Side-chain changes in a minibinder against ribosomal protein uL13

The target is large ribosomal subunit protein uL13: MKTYTAKPETVQRDWFVVDAAGQTLGRLATEIARRLRGKHKPEYTPHVDTGDYIVVINAEQVRVTGAKTTDKMYYHHSGFPGGIKSINFEKLIAKAPERVIETAVKGMLPKNPLGRDMYRKLKVYKGASHPHTAQQPQELKI

The starting minibinder, our initial working design, is: GLSPEERRRAREGAMEFRRAISEIVANGGSGEEIAAALVSHLMQLESEEMMDAMLDDFDEIMDEEENQ

Predicted complex (target, then binder):
């Protein structure tokens, strides 16, 4: 009997491009993390990075919903506190949306060298362009 | 730059977010909860500069944990 075990040198890694426009931060980062970990693949092996490369474009257009996507945790109807704090967050998203997306994804990956390898396959960009055309990334709809 | 109090608050936010991740994961929580926690802790800070500092501090915390 043979046990299937992926080896790093034989893992086939695909490239995907994901448009952040119209996606909420939580759903976007969750799917990114799943793909970086390779859990969607039949050859998934916990001690081997079987994940794919994920390119995110239009990072500045990611949506942030408030704390309410479930009715059990829904204490109020507004997504954000009003006032200056909301404005400053919008400035952060305009200035460094990559950091916000990257940080959310990093929080969802293992905290060990394998997780660092997974994180390194994430490439986040403002605007519609990215430098990975040669890899011919496949469109990923979330 | 940031005052000493502002830097302390940004660092506290980063540490609180790190602990929130551990709690969410331990309770079987979702990525939506982690993203909401990130936004919640960022929005408690009073300036974009403090939010940048919190993100820097979080990266430092994670790097230190990976390199023990």
């Amino acid at each position: 009997m043979k046990t299937y075990t992926a080896k790093p040198e034989t893992v086939q890694r695909d490239w995907f491009v994901v448009d952040a426009a119209g996606q909420t931060l939580g759903r976007l980062a969750t799917e990114i993390a799943r793909r970086l970990r390779g859990k969607h693949k039949p050859e998934y092996t916990p001690h081997v990075d079987t994940g794919d490369y994920i390119v995110v474009i239009n990072a500045e257009q990611v949506r942030v919903t408030g704390a309410k996507t479930t009715d059990k945790m829904y204490y109020h109807h507004s997504g954000f506190p009003g006032g200056i704090k909301s404005i400053n967050f919008e400035k952060l998203i305009a200035k460094a949306p990559e950091r916000v997306i990257e940080t959310a994804v990093k929080g969802m990956l293992p905290k060990n060298p394998l997780g660092r390898d997974m994180y390194r396959k994430l490439k986040v960009y403002k605007g519609a362009s990215h430098p990975h055309t040669a890899q011919q990334p496949q469109e990923l709809k979330i | 730059g940031l005052s000493p109090e502002e830097r302390r608050r940004a660092r506290e936010g980063a540490m609180e977010f790190r602990r929130a991740i551990s709690e969410i994961v331990a309770n079987g929580g979702s990525g939506e909860e982690i993203a909401a926690a990130l936004v919640s802790h960022l929005m408690q800070l009073e300036s974009e500069e403090m939010m940048d500092a919190m993100l820097d501090d979080f990266d430092e915390i994670m790097d230190e944990e990976e390199n023990q």

All structures and outcomes here are computed predictions, and none has been verified by measurement.

Problem: Say what the binder changes I21W+E48W do to the interaction with the target.

Solution: They are predicted to loosen it greatly, so the working design stays as it is. Binder I21, in helix 1, lies against target G107, while binder E48, in helix 3, touches target K91 and forms a salt bridge with target K95. With both tryptophans present, the binder cannot be placed reliably. Crowding and the loss of a charge pair are plausible causes, but neither change can be singled out.

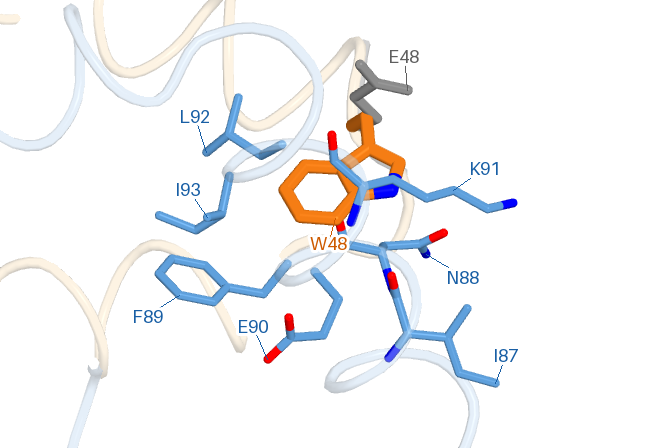
E48W laid onto the earlier design's pose near target N88, K91 and L92, with the old side chain gray, the new one orange and target residues blue. In every panel, a dashed line is a polar contact in that particular model; the description keeps to bonds found in a majority of the models.

Problem: Does L42F leave binding intact?

Solution: No, predicted binding is severely impaired, and the candidate is dropped. Binder L42, in helix 2, sits against the hydrophobic target residues F89 and L92. Phenylalanine keeps these partners, and contacts even appear elsewhere, including a hydrogen bond from the backbone of binder G31 to target T30. The contacts do not explain the loss, though the rigid ring may fit less well than leucine.

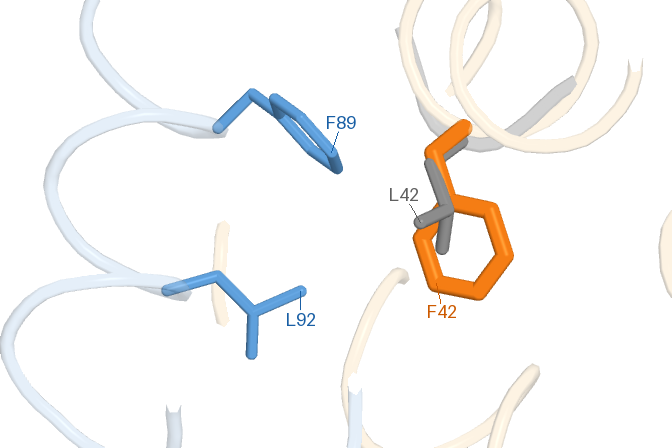
L42F beside target F89 and L92.

Problem: Could you assess whether I34K+A35L makes this a better or a worse binder?

Solution: A much worse binder, by prediction, so neither change is kept. In helix 2 of the working design, I34 meets target M108 and A35 meets target L25, both nonpolar pairings. The candidate has no dependable position on the target. Lysine may bring a charge into a greasy contact, and leucine may overfill a space suited to alanine, but their effects are not separated.

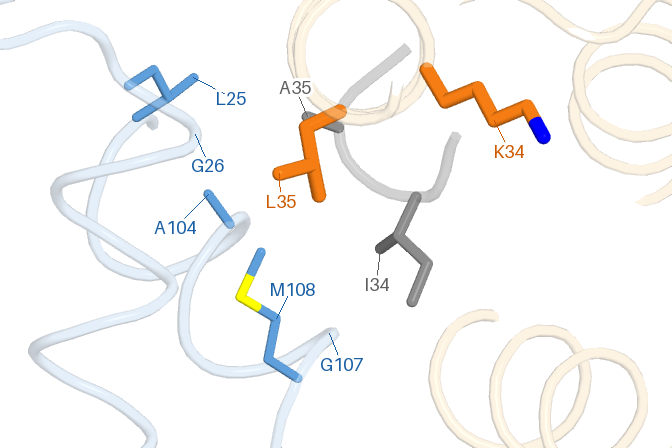
I34K+A35L with target L25, G26, A104, G107 and M108.

Problem: Before I put L42Y on the order sheet, does it hurt binding?

Solution: Yes, modelled binding suffers badly, and leucine stays. Tyrosine still reaches target F89 and L92, but binder E48 loses its salt bridge to target K95 and binder L55 parts from target L92. The backbone of binder G31 gains a hydrogen bond to target T30. As with phenylalanine, a poor match of shape seems likely, here perhaps unsettling helix 3.

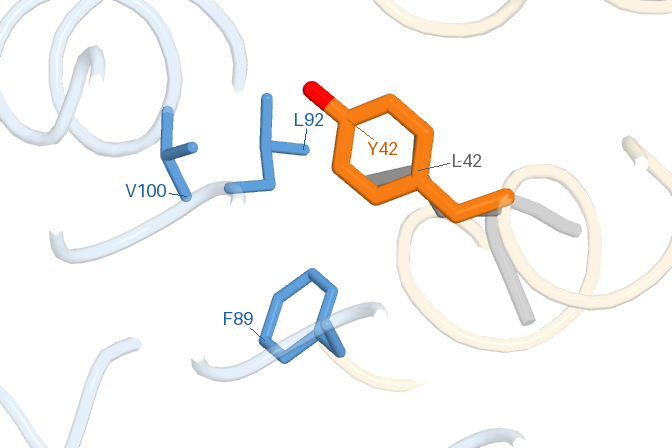
L42Y with target F89, L92 and V100.

Problem: Would F17S disrupt binding to the target?

Solution: Yes, binding is expected to be strongly disrupted, and the change is discarded. Binder F17, in helix 1, only grazes target T103, and serine makes no lasting contact. So small a difference hardly accounts for the result. The phenylalanine may help hold the binder's own helices together, a job that a small polar side chain would do poorly.

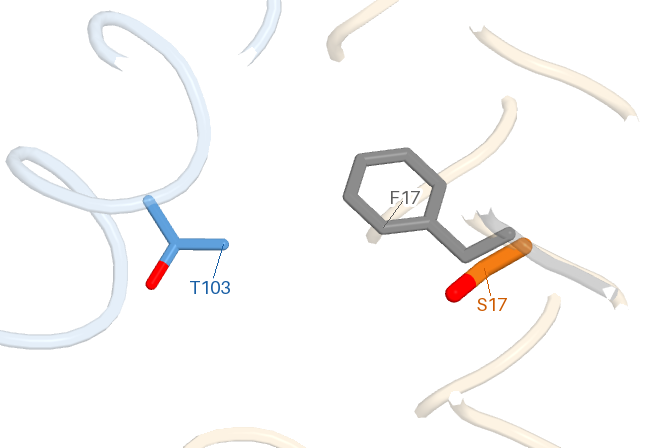
F17S near target T103.

Problem: Say what L45A+E66N does to the interaction.

Solution: It loosens the predicted interaction sharply, so the working design stands. Binder L45, in a loop, brushes target K85, and alanine is similarly marginal against target K85 and I87. In helix 3, binder E66 has a salt bridge with target R116. The neutral asparagine instead touches target K111 and N112, hydrogen-bonds to the backbone of N112, and bonds to R116 through its own backbone. These exchanges do not reveal which change does the damage.

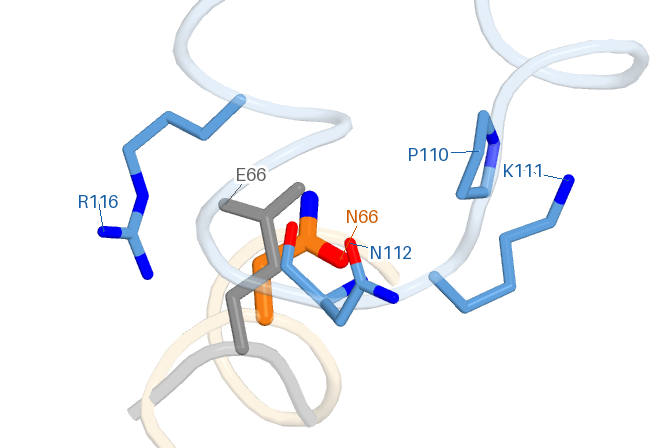
E66N with target P110, K111, N112 and R116.

Problem: Does L38G leave binding intact?

Solution: No, computed binding is far weaker, and L38 is retained. This leucine in binder helix 2 rests on target T103 and A104, whereas glycine scarcely reaches T103. The binder shifts, making some new contacts, but its V39 leaves target V64, its L42 leaves target F89, and its E46 backbone no longer bonds to target N88. The leucine probably helps seat the helix, which flexible glycine may also destabilize.

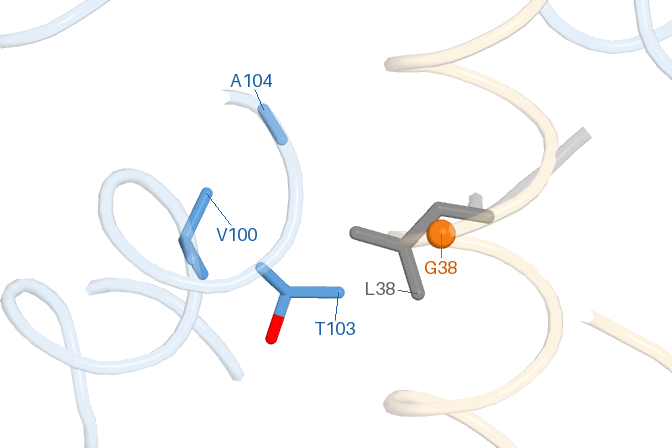
L38G facing target V100, T103 and A104.

Problem: Could I trouble you to judge whether L42W gives a better or a worse binder?

Solution: A far worse one in the prediction, and it is set aside. Tryptophan keeps leucine's contacts with target F89 and L92 and adds target V100. Along the same helix, however, binder L38, V39 and M43 lose touch with target A104, V64 and S86, respectively. The large ring seems to find room at its neighbors' expense.

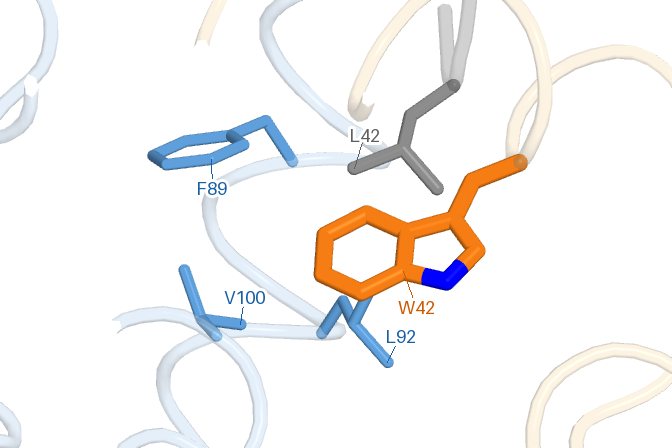
L42W among target F89, L92 and V100.

Problem: Before I order L45M, tell me: does it hurt binding?

Solution: No, it is predicted to help, and L45M joins the working design. Leucine at this binder loop position only skims target K85, and methionine has no persistent target partner. Binder N67 also loses its hydrogen bond to target R116, so the contacts offer no reason for the gain. An unbranched, flexible side chain may suit the loop itself.

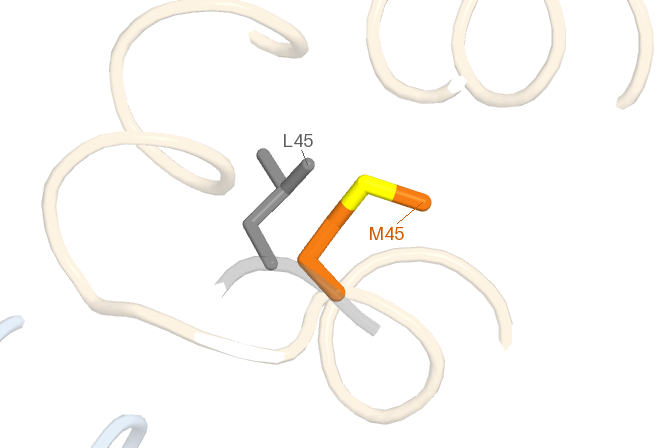
L45M, with no target residue close enough to draw.

Problem: Would L55Y disrupt binding?

Solution: Yes, modelled binding weakens, and the change is not kept. Binder L55, in helix 3, lies against target L92, R99 and T103, and tyrosine exchanges L92 for target V100. Binder L42 also separates from target F89, while binder E46 and M51 lose their hold on target N88. The longer side chain may prop this part of the interface apart.

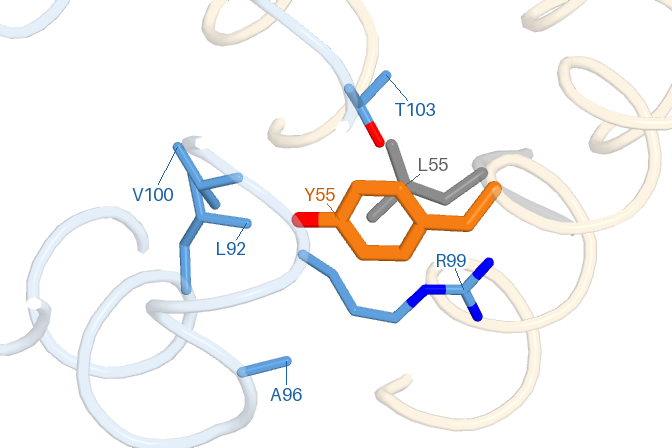
L55Y with target L92, A96, R99, V100 and T103.

Problem: Say what L42M does to the interaction with the target.

Solution: It is expected to loosen it greatly, so leucine stays. Methionine touches target F89 and L92, as leucine does, and reaches target V100, while binder L55 loses target L92. Since a flexible chain fares poorly just as the rings do, aromatic bulk cannot be the whole explanation. The site appears to prefer leucine's compact, branched shape.

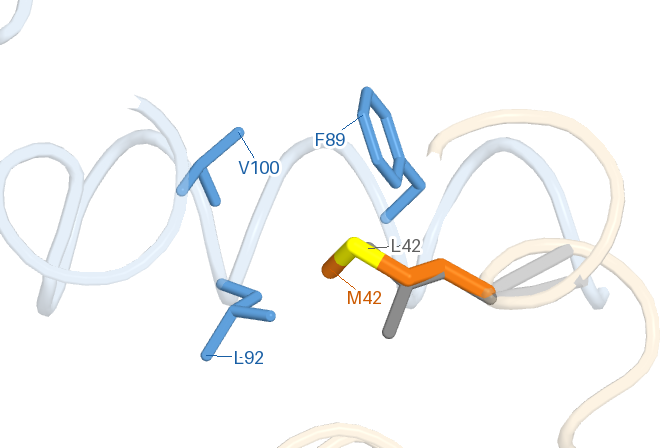
L42M beside target F89, L92 and V100.

Problem: Does M43L+M51H leave binding intact?

Solution: No, it impairs predicted binding, and both methionines remain. Binder M43, in helix 2, contacts target S86 and F89, but leucine meets target K85 and N88 instead. Binder M51, in helix 3, spans target N88, F89 and L92, of which the more polar histidine keeps only L92. The binder moves, and its V39, L42 and E46 lose target V64, F89 and N88, respectively. Uncovering target F89 may be the cost, though either change could be responsible.

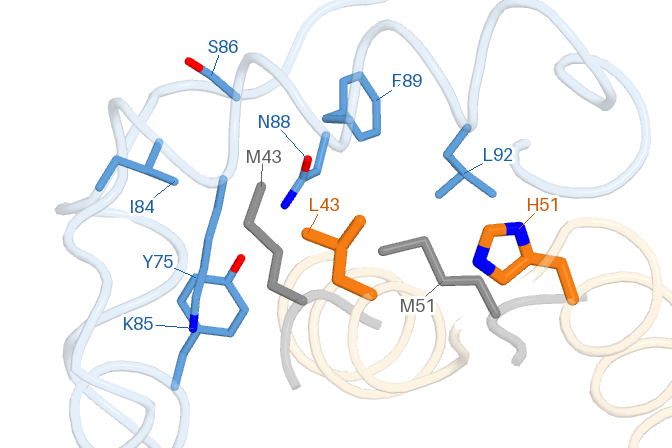
M43L+M51H near target K85, S86, N88, F89 and L92.

Problem: Could you assess whether V25E makes a better or a worse binder?

Solution: A better binder, as computed, and V25E enters the working design. Binder V25, in helix 1, has no stable contact with the target, whereas glutamate forms a salt bridge with target K111. The longer, negatively charged side chain probably helps by pairing with this lysine, even though binder L55 loses contact with target L92.

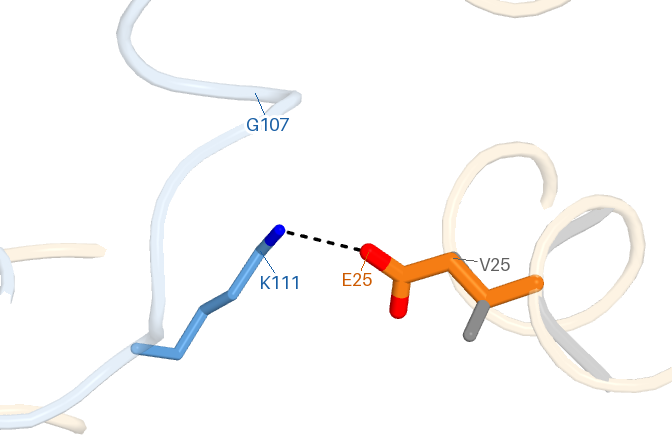
V25E with target G107 and K111.

Problem: Before E48V+M51V goes on the order sheet, does it hurt binding?

Solution: Yes, predicted binding suffers, and the pair is left out. Valine at binder position 48 still touches target K95 but cannot form glutamate's salt bridge, and it loses target K91. Valine at binder position 51 keeps target L92 but trades target N88 and F89 for I87. The binder shifts, also breaking the salt bridge from its D52 to target K95 and the backbone bond from its E46 to target N88. Valine's short reach and weak preference for helices could matter at either position.

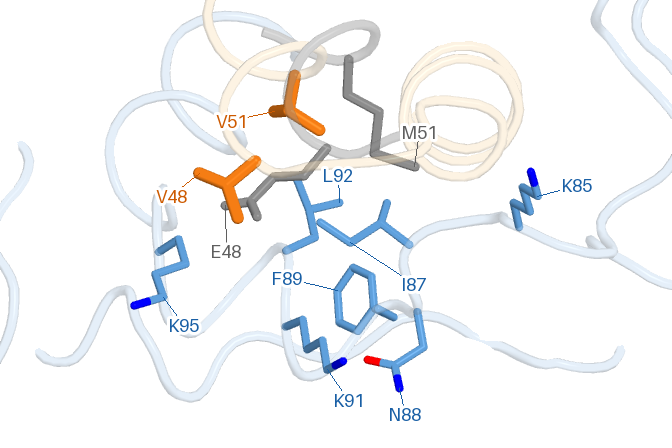
E48V+M51V with target I87, N88, F89, K91, L92 and K95.

Problem: Would D52L+E66A disrupt binding to the target?

Solution: No, it enhances modelled binding, and both helix 3 changes are carried forward. Binder D52 has salt bridges with target K95 and R99, while leucine settles against target L92 and K95. Alanine at binder position 66 keeps target N112 but gives up the salt bridge to target R116, which now pairs with binder D63. Binder L55 regains target L92 and adds a backbone hydrogen bond to target R99. Better nonpolar coverage and a replacement charge pair may explain the gain, but neither change can be credited alone.

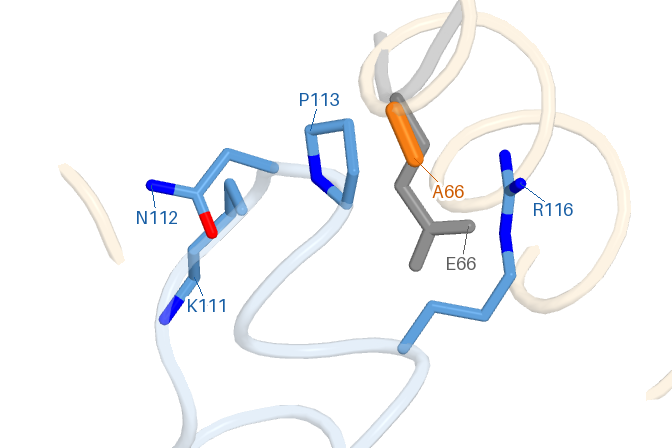
E66A near target K111, N112, P113 and R116.

Problem: Say what A36E+E46D does to the interaction.

Solution: Nothing notable; the predicted interaction holds, and the working design is unchanged. Binder position 36, in helix 2, has no consistent target partner as either alanine or glutamate. Binder loop residue 46 bonds to target N88 through its backbone, which aspartate does too. The salt bridge from binder D63 to target R116 disappears without evident cost.

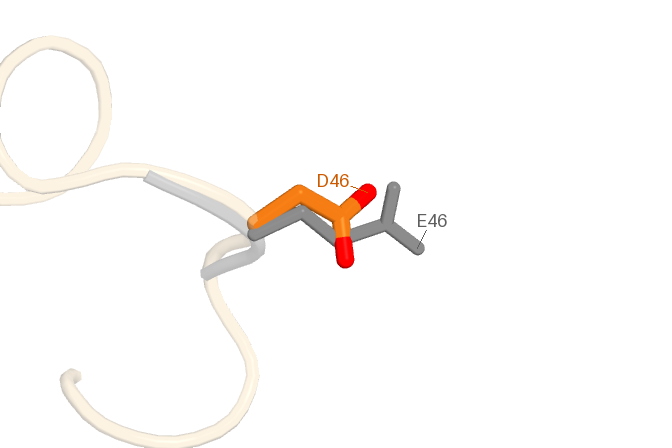
E46D, with no target residue near enough to show.

Problem: Does E46Y+L55V leave binding intact?

Solution: Yes, computed binding is essentially untouched, and the pair is not adopted. Tyrosine at binder position 46 preserves the backbone bond to target N88. Valine at binder position 55 still touches target R99 and T103, but loses target L92 and the backbone bond to R99. Elsewhere, binder F58 gains target G107 and binder D63 loses its salt bridge to target R116. Position 55 may accept a smaller side chain more readily than a larger one, although the changes could offset each other.

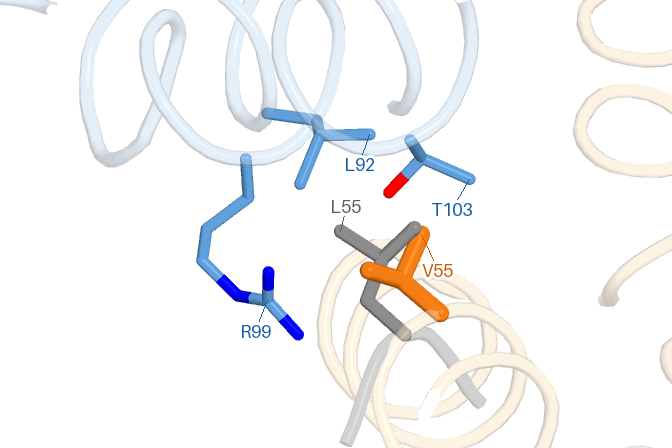
L55V beside target L92, R99 and T103.

The best design overall carries V25E+L45M+D52L+E66A and is predicted to bind far better than the start, with a confidently modelled interface: GLSPEERRRAREGAMEFRRAISEIEANGGSGEEIAAALVSHLMQMESEEMMLAMLDDFDEIMDEEANQ

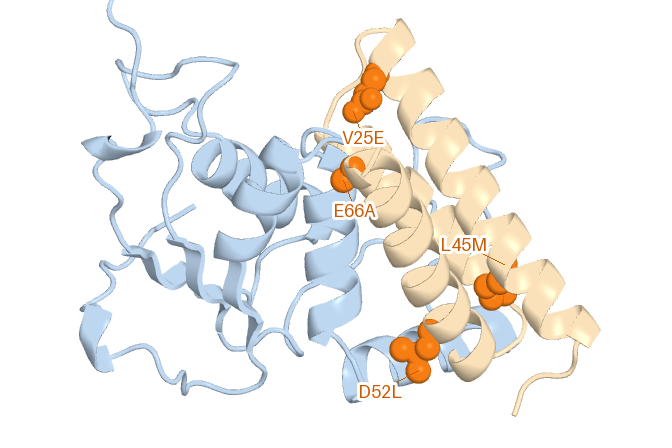
The whole final complex, with the target pale blue, the binder pale orange and the side chains that differ from the start as orange spheres.

The predictions favor a closely fitted nonpolar face on binder helix 2, with leucine at 38 against target T103 and A104 and leucine at 42 against target F89 and L92. Binder I34, A35, M43 and M51 also seem worth keeping, although that evidence comes from paired changes. In helix 3, medium-sized aliphatic side chains at binder positions 52 and 55 suit the surface around target L92 and T103.

Around this core, the predictions favor acidic side chains facing the target's basic ones. Binder E25 pairs with target K111, the one such pairing tested alone, while binder E48, D56, D59 and D63 meet target K95, R99, K106 and R116. Binder position 46 works through its backbone and appears tolerant, and alanine serves at 66 when accompanied by L52. Binder F17 and M45 are favored despite little direct contact.

The changes to avoid in the binder, by these predictions, are aromatic residues or methionine at 42, glycine at 38, serine at 17 and tyrosine at 55. The same holds for the pairs I21W+E48W, I34K+A35L and L45A+E66N, and for changes that draw the binder away from target N88 and F89.